Student: The target is a creatinase N-terminal domain-containing protein from Eubacteriales, possibly just one domain of it. Its site spans helices, strands and loops, and the binder is a nanobody.

Target sequence: MKYDSNRENVQIAAAWLREMGYDAWLTATRERSDPAVKAIFGSVVVGSGVYLVTKEGKAYLVANAIDVQEGRDSGVFDESRVYSGNFDEVTRQLFTDTLSGGTDEHPKLICLNYSAENPLADGMKLGLWKKLMKLLPNGCDFRPSTPLYSQLKLD

Starting nanobody: QVQLQESGGGLVQAGGSLRLSCAASEHPFRFRAMGWFRQAPGKEREFVAAIDNVFDDTYYADSVKGRFTISRDNAKRTQYLQMSSLKPEDTAVYYCAARRRRGPPRVAEGYRYWGQGTQVTVSS

Predicted starting complex, target first:
Amino acid sequence: MKYDSNRENVQIAAAWLREMGYDAWLTATRERSDPAVKAIFGSVVVGSGVYLVTKEGKAYLVANAIDVQEGRDSGVFDESRVYSGNFDEVTRQLFTDTLSGGTDEHPKLICLNYSAENPLADGMKLGLWKKLMKLLPNGCDFRPSTPLYSQLKLD
Amino acid sequence: QVQLQESGGGLVQAGGSLRLSCAASEHPFRFRAMGWFRQAPGKEREFVAAIDNVFDDTYYADSVKGRFTISRDNAKRTQYLQMSSLKPEDTAVYYCAARRRRGPPRVAEGYRYWGQGTQVTVSS
């Protein structure tokens, strides 16, 4: 089926997160800023978008109303949240719902797309990341997603 | 409860090699960094090497750079310090350590979890 490999990528990522001891993989884009997103998730948000995979195998999309429909139709995301001028509020609520409860001793470990070695795994723009940091709950820390990319299906 | 256990110390002649191991009770990537420190008799504890899991960077004291290599095997939950071209000055108790908080990887005060230490003695 059209989105079979993209649904598989979610499960590949979730298994990898569990093997590494990580809690979530957070991809975010603005103006299609991460070139691998469409190959990974099957669709891309042209405006601002968030693509979150948890170690439990749940996938979440944050998109505007125009861009959200393909993601909903694909079956890749278990939940899609729609914003209309309130991207920050919708994204903060998703992060609160999925990434809360971390502490200094037991942080939530969130993988981000930054890599000195693999440009394909380096799609998180610094400015977007700084914005997202203000939306995350306390008790989060970060790890690179680079090793995951060798396992993903990118055709 | 985090536990770290060093092994692999011993007596070796100058110019020789030795590999230290540090087994961890939890997955090494849960820590922000893991490292090695050493303390020779009558001297302060000093930084040797560390791996930073946020940026996948390695750090070495100038005195060991080029001779020591830090690495890890995540399936075995083990960190390694490969020591080559050993000198009598490398004689010390070597400690494995791990940290969760942000901060400079070279600074011992940021590391909350410590092993018991393993003796390395380099004879001339």
């Amino acid at each position: 089926m059209k989105y079979d490999s993209n649904r598989e990528n979610v499960q590949i990522a979730a298994a990898w997160l569990r093997e590494m001891g990580y809690d979530a993989w957070l991809t975010a884009t603005r103006e299609r800023s991460d070139p691998a997103v469409k190959a990974i998730f099957g669709s891309v948000v042209v405006g601002s978008g968030v693509y979150l995979v948890t170690k439990e195998g749940k996938a979440y999309l944050v998109a505007n109303a125009i861009d959200v429909q393909e993601g909903r139709d694909s079956g890749v995301f278990d939940e899609s949240r729609v914003y209309s001028g309130n991207f920050d509020e919708v994204t903060r609520q998703l992060f609160t719902d999925t990434l809360s409860g971390g502490t200094d001793e037991h942080p939530k470990l969130i993988c981000l797309n930054y890599s000195a070695e693999n440009p394909l795994a380096d799609g998180m723009k610094l400015g977007l990341w700084k914005k997202l940091m203000k939306l995350l709950p306390n008790g989060c820390d970060f790890r690179p997603s680079t090793p995951l990319y060798s396992q993903l299906k990118l055709d | 409860q985090v536990q770290l256990q060093e092994s692999g110390g011993g007596l070796v002649q100058a110019g020789g090699s030795l590999r230290l191991s540090c087994a961890a009770s939890e997955h090494p990537f849960r820590f922000r960094a893991m490292g090695w420190f050493r303390q020779a008799p009558g001297k302060e504890r000093e930084f040797v090497a560390a791996i930073d899991n946020v940026f996948d960077d390695t750090y070495y004291a100038d005195s060991v750079k080029g001779r020591f290599t830090i690495s890890r095997d995540n399936a075995k939950r083990t960190q390694y310090l490969q020591m080559s071209s050993l000198k009598p000055e490398d004689t010390a108790v070597y400690y494995c350590a791990a940290r969760r908080r942000r901060g400079p990887p070279r600074v011992a005060e940021g590391y909350r979890y410590w092993g018991q230490g393993t003796q390395v003695t380099v004879s001339s």

Tutor: Structures and binding changes here are all computed, with no measurement to confirm them. Numbering runs sequentially along each chain, without an antibody scheme. Each mutant is compared with the parent, the best design so far.

Student: Binder V54 in CDR2 hydrogen-bonds through its backbone to target Y114, and Y113 in CDR3 bonds to target E105. What do V54P and Y113L do together?

Tutor: They are predicted to impair binding greatly, and no reliable pose emerges. Proline lacks a backbone NH and leucine lacks a hydroxyl, so either could break a bond.

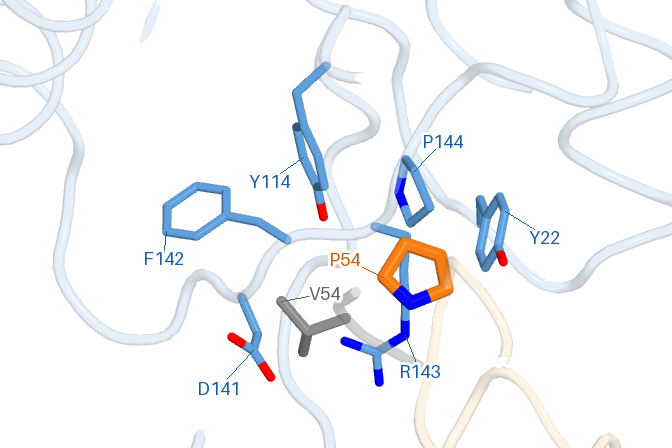
V54P laid onto the parent's pose near target Y114 and F142, with the old side chain gray, the new one orange and target residues blue. Here and below, any dashes link polar atoms that lie close in one sampled model; a bond that most other predictions lack is treated as absent in the text.

Student: R32 in CDR1 forms a salt bridge with target D141, while R112 in CDR3 grazes target E105. Are R32G and R112K beneficial, detrimental or neutral?

Tutor: Neutral in the prediction, so the parent stays. G32 only brushes target R143, and K112 has no lasting contact. Binder R100 and R101 gain contacts with target P107, and R101 with C140, perhaps offsetting the lost bridge.

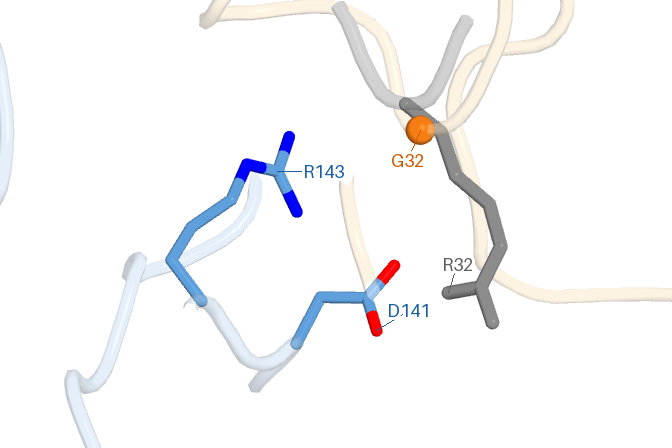
R32G beside target D141 and R143.

Student: In CDR1, F29 rests on target M20 and Y22. R30 bonds to the target's G21 and P107 backbones, pairs with D23 and lies against L109. Are F29H and R30T a good idea?

Tutor: Good idea: predicted affinity rises, and this becomes the parent. H29 keeps the packing and adds a hydrogen bond to target M20's backbone. T30 gives up arginine's side-chain bonds but still meets target L109, and both keep backbone bonds to target R143. Binder F55 also gains target W129. A snugger loop may explain the gain, though credit belongs to the pair.

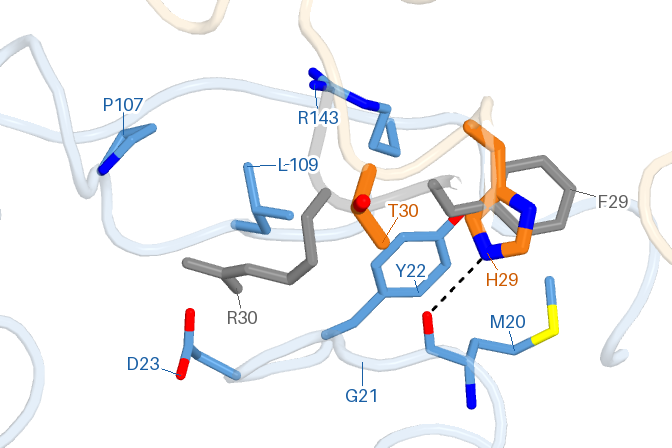
F29H and R30T near target M20, Y22, D23, L109 and R143.

Student: D56 in CDR2 hardly reaches target P144. What's the verdict on D56Y?

Tutor: Favorable, with stronger modelled binding, so it carries forward. Y56 packs against target P144, and an aromatic face probably suits that nonpolar ring better than a carboxylate does.

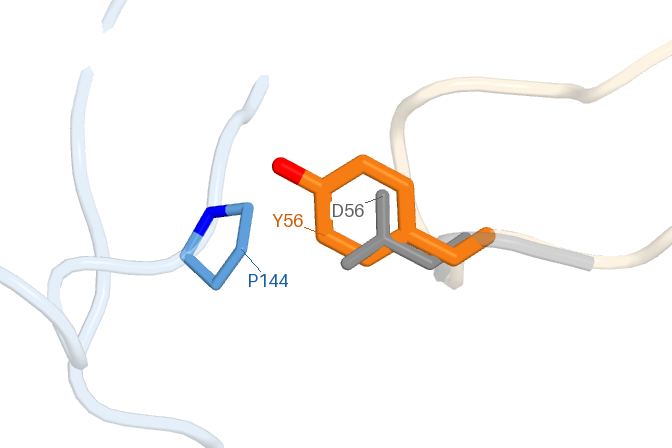
D56Y beside target P144.

Student: Binder F55 next door leans on target Y114 and W129. What does F55H do?

Tutor: It sharply impairs predicted binding. H55 holds no steady contact, and binder N53 loses target R143. The smaller, more polar ring seems a poor match for this aromatic patch.

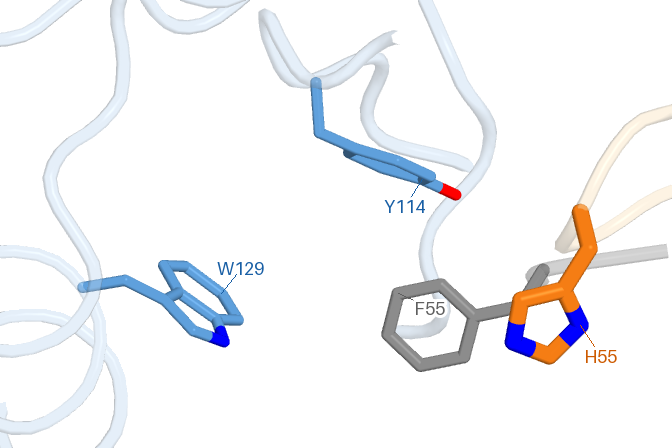
F55H beside target Y114 and W129.

Student: R102 in CDR3 bonds to target C140's backbone and pairs with D141. Which label fits R102H?

Tutor: Strongly detrimental, as computed. H102 makes neither contact, and binder F55 slips off target W129. Histidine is shorter and mostly uncharged, so it probably cannot do either job.

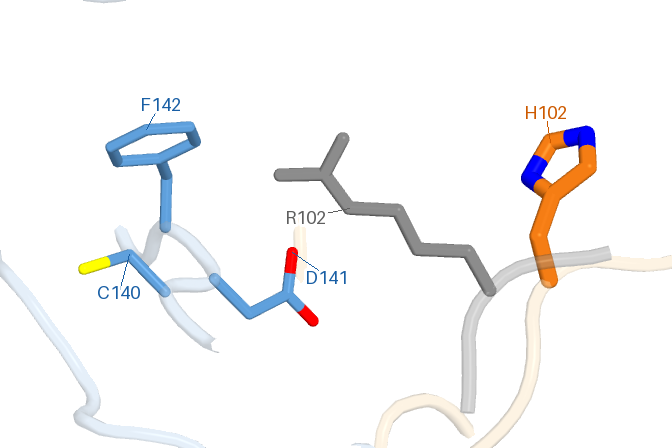
R102H near target C140, D141 and F142.

Student: Binder F55 sits on target Y114 and W129, and R100 against target E105. Good idea or bad to combine F55I and R100N?

Tutor: Bad idea; predicted binding drops. N100 still touches target E105 and bonds to its backbone, but I55 loses the aromatic patch. Alongside F55H, this suggests that position needs a broad nonpolar ring, though R100N may contribute.

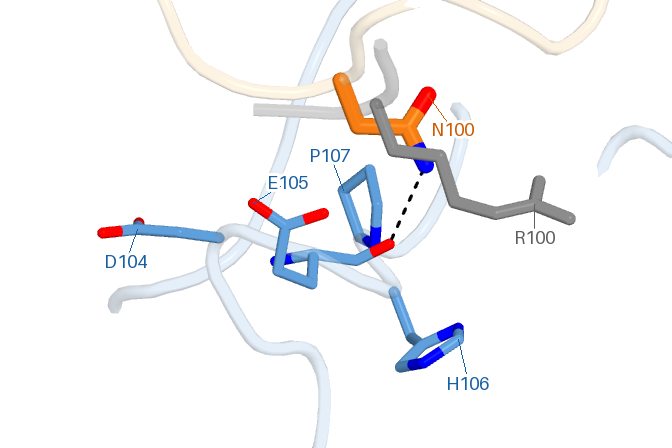
R100N by target D104, E105, H106 and P107.

Student: Binder V54 has its backbone bond to target Y114, and A108 in CDR3 has no regular partner. What's the verdict on V54L with A108E?

Tutor: Favorable: binding is predicted to strengthen, and both enter the parent. L54 keeps the bond and reaches target W129 and F142, while E108 also makes no stable contact. Leucine's extra nonpolar reach is the likelier cause, but it isn't isolated.

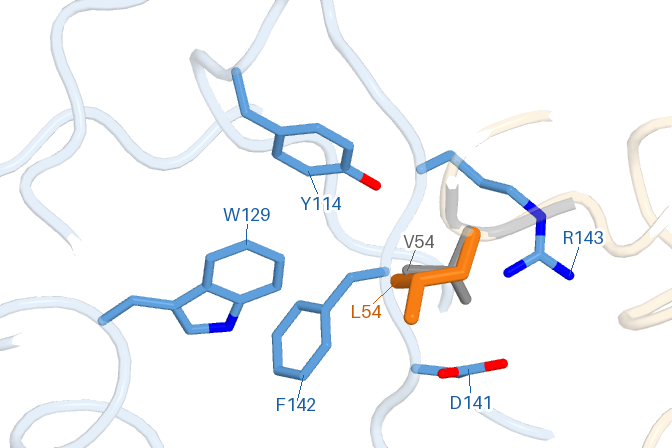
V54L near target Y114, W129 and F142.

Student: Binder R32 pairs with target D141 but lies near the positive R143. Binder R101 touches target D104 and pairs with E105. What do R32I and R101E do?

Tutor: They severely impair modelled binding, leaving no trustworthy pose. Both salt-bridging charges are gone, and E101 would face two acidic residues. Since an earlier mutant tolerated losing R32, I suspect the charge reversal more.

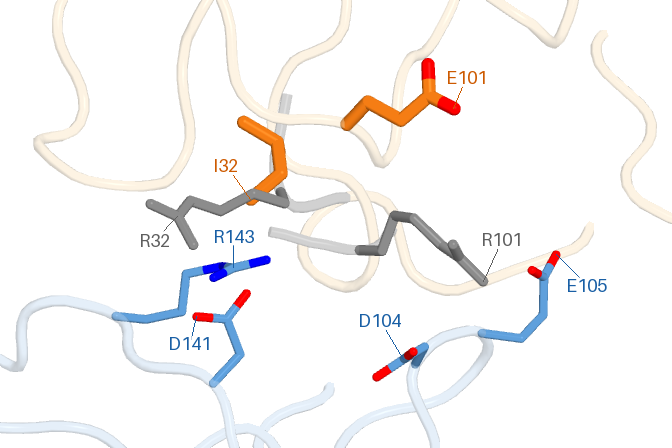
R32I and R101E with target D104, E105, D141 and R143.

Student: Binder T30 nestles against target G21 and L109, and N53 in CDR2 against target R143. How would you label T30K with N53I?

Tutor: Detrimental, by prediction. I53 still meets target R143, but K30 leaves L109, and binder H29 and F31 each lose a hydrogen bond. Lysine may unsettle CDR1, although N53I could share the blame.

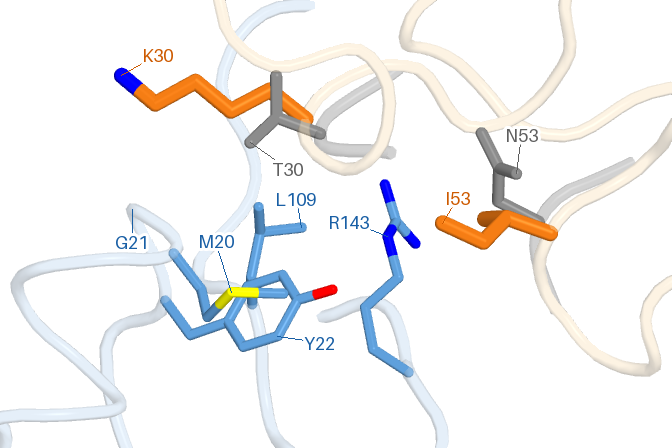
T30K and N53I near target G21, L109 and R143.

Student: In CDR1, H27 bonds to target E19's backbone, and F31 uses its own backbone to bond to target R143. Is H27M with F31W a good idea?

Tutor: Bad idea; expected binding falls steeply. M27 trades the hydrogen bond for packing on target M20, while W31 keeps its backbone bond. The lost bond or tryptophan's bulk may matter, but the contacts hardly explain so large a fall.

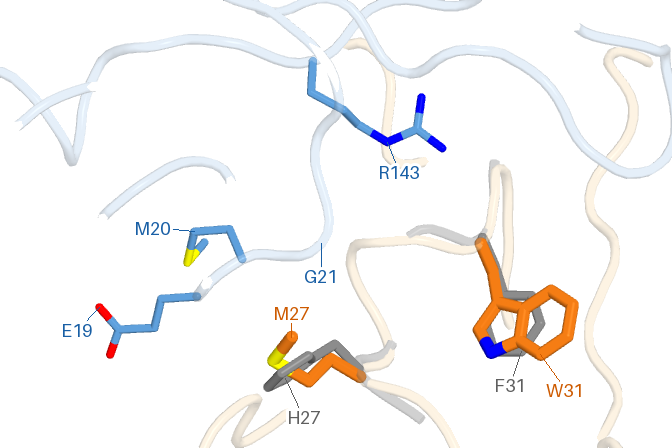
H27M and F31W near target E19, M20 and R143.

Student: Binder R100 lies against target E105 and bonds to its backbone, while R101 touches target D104 and pairs with E105. Your verdict on R100K with R101D?

Tutor: Unfavorable, with weaker predicted binding. K100 and D101 still touch the loop, but the hydrogen bond and salt bridge disappear. Aspartate is probably unwelcome beside those target acids.

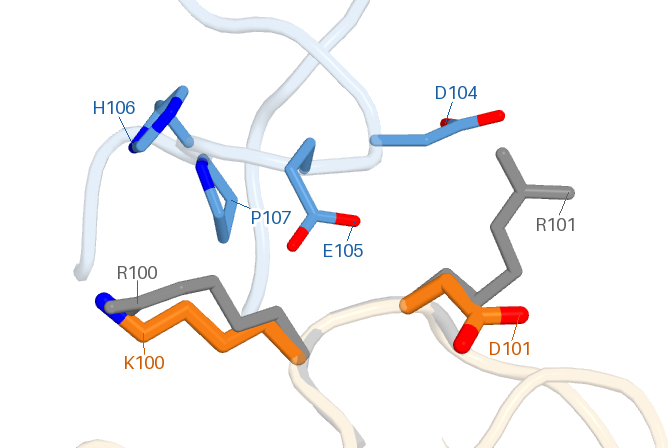
R100K and R101D by target D104 and E105.

Student: Binder T30 contacts target G21 and L109, and L54 contacts target W129 and F142. What do T30S and L54T do?

Tutor: They greatly impair computed binding. S30 only skims target L109 and R143, and T54 retains just the backbone bond to target Y114. Both shed nonpolar surface, which plausibly loosens two loops at once.

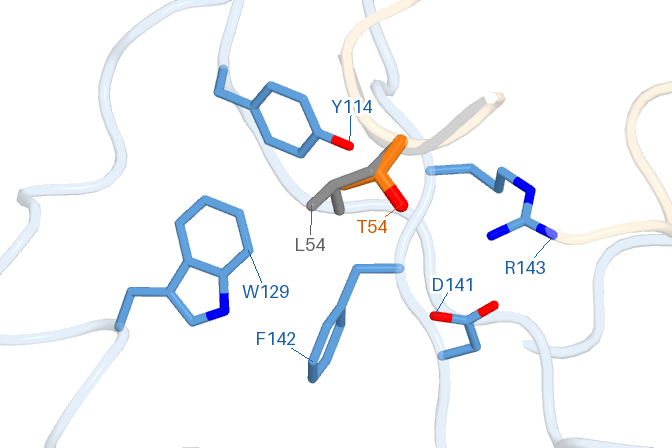
L54T near target Y114, W129 and F142.

Student: Take binder T30 alone, on target G21 and L109. Which label does T30R get?

Tutor: Detrimental in the model. Restoring arginine adds a bond to target M20's backbone but loses L109, and its original salt bridge to target D23 doesn't return. With serine and lysine also losing that packing, threonine's compact branch seems the best fit in this parent.

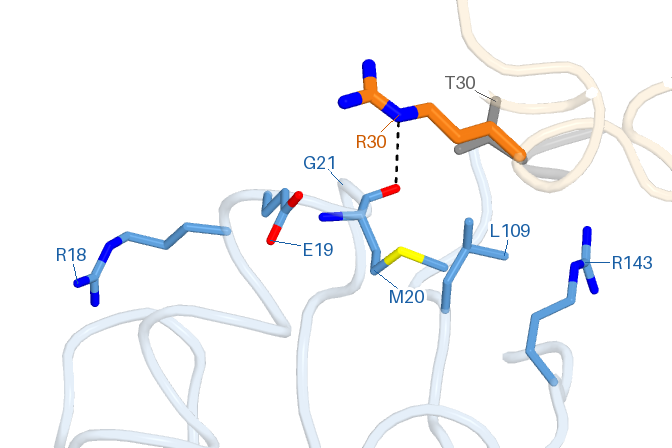
T30R near target M20, G21, L109 and R143.

Student: Binder R32 pairs with target D141, and R101 engages target D104 and E105. Good idea or bad to make R32K and R101K?

Tutor: Bad idea; predicted affinity plunges. K32 keeps its salt bridge, but K101 has no lasting partner, and binder F55 loses target W129. Arginine's flat, multiply bonding tip may matter at 101. Charge alone can't explain it, since the mutant carrying D101 suffers less.

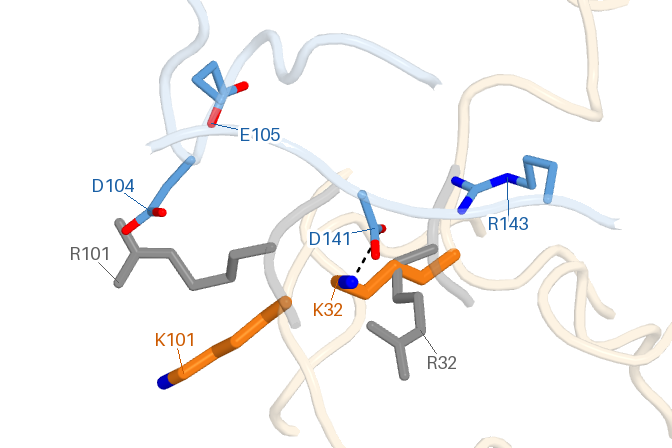
R32K and R101K with target D104, E105, D141 and R143.

Student: Which design comes out best overall?

Tutor: The one carrying F29H, R30T, V54L, D56Y and A108E. It has a confidently modelled interface and is predicted to bind far better than the start.

Final nanobody: QVQLQESGGGLVQAGGSLRLSCAASEHPHTFRAMGWFRQAPGKEREFVAAIDNLFYDTYYADSVKGRFTISRDNAKRTQYLQMSSLKPEDTAVYYCAARRRRGPPRVEEGYRYWGQGTQVTVSS

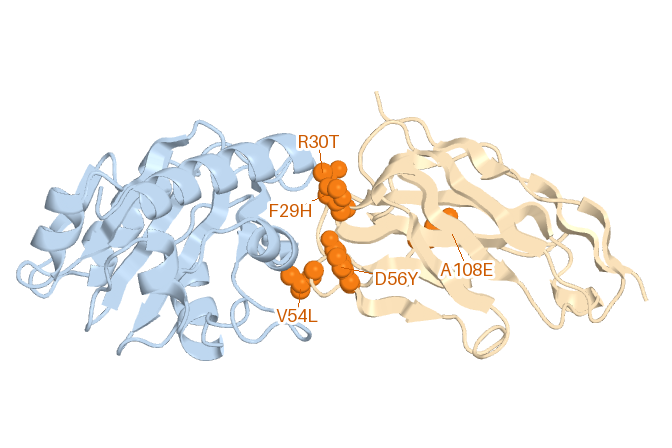
The final complex, with the target pale blue, the binder pale orange and side chains that differ from the start as orange spheres.

Student: So what does this target want from a binder?

Tutor: In CDR1, the predictions favor histidines at 27 and 29 bonding to the target's E19 and M20 backbones, and a compact threonine at 30 against target L109. The backbone of binder residues 29 to 31 holds target R143.

In CDR2, they favor nonpolar packing: leucine at 54 on target W129 and F142, phenylalanine at 55 on Y114 and W129, and tyrosine at 56 on P144. In CDR3, they favor arginines at 100 to 102, facing target D104, E105 and D141. Binder R32's salt bridge looks more dispensable.

They disfavor acids or lysine at 101, histidine at 55 or 102, isoleucine at 55, proline or threonine at 54, and serine or long basic side chains at 30. Many of these preferences come from paired replacements, so the evidence is clearest at 30, 55, 56 and 102, each also changed alone.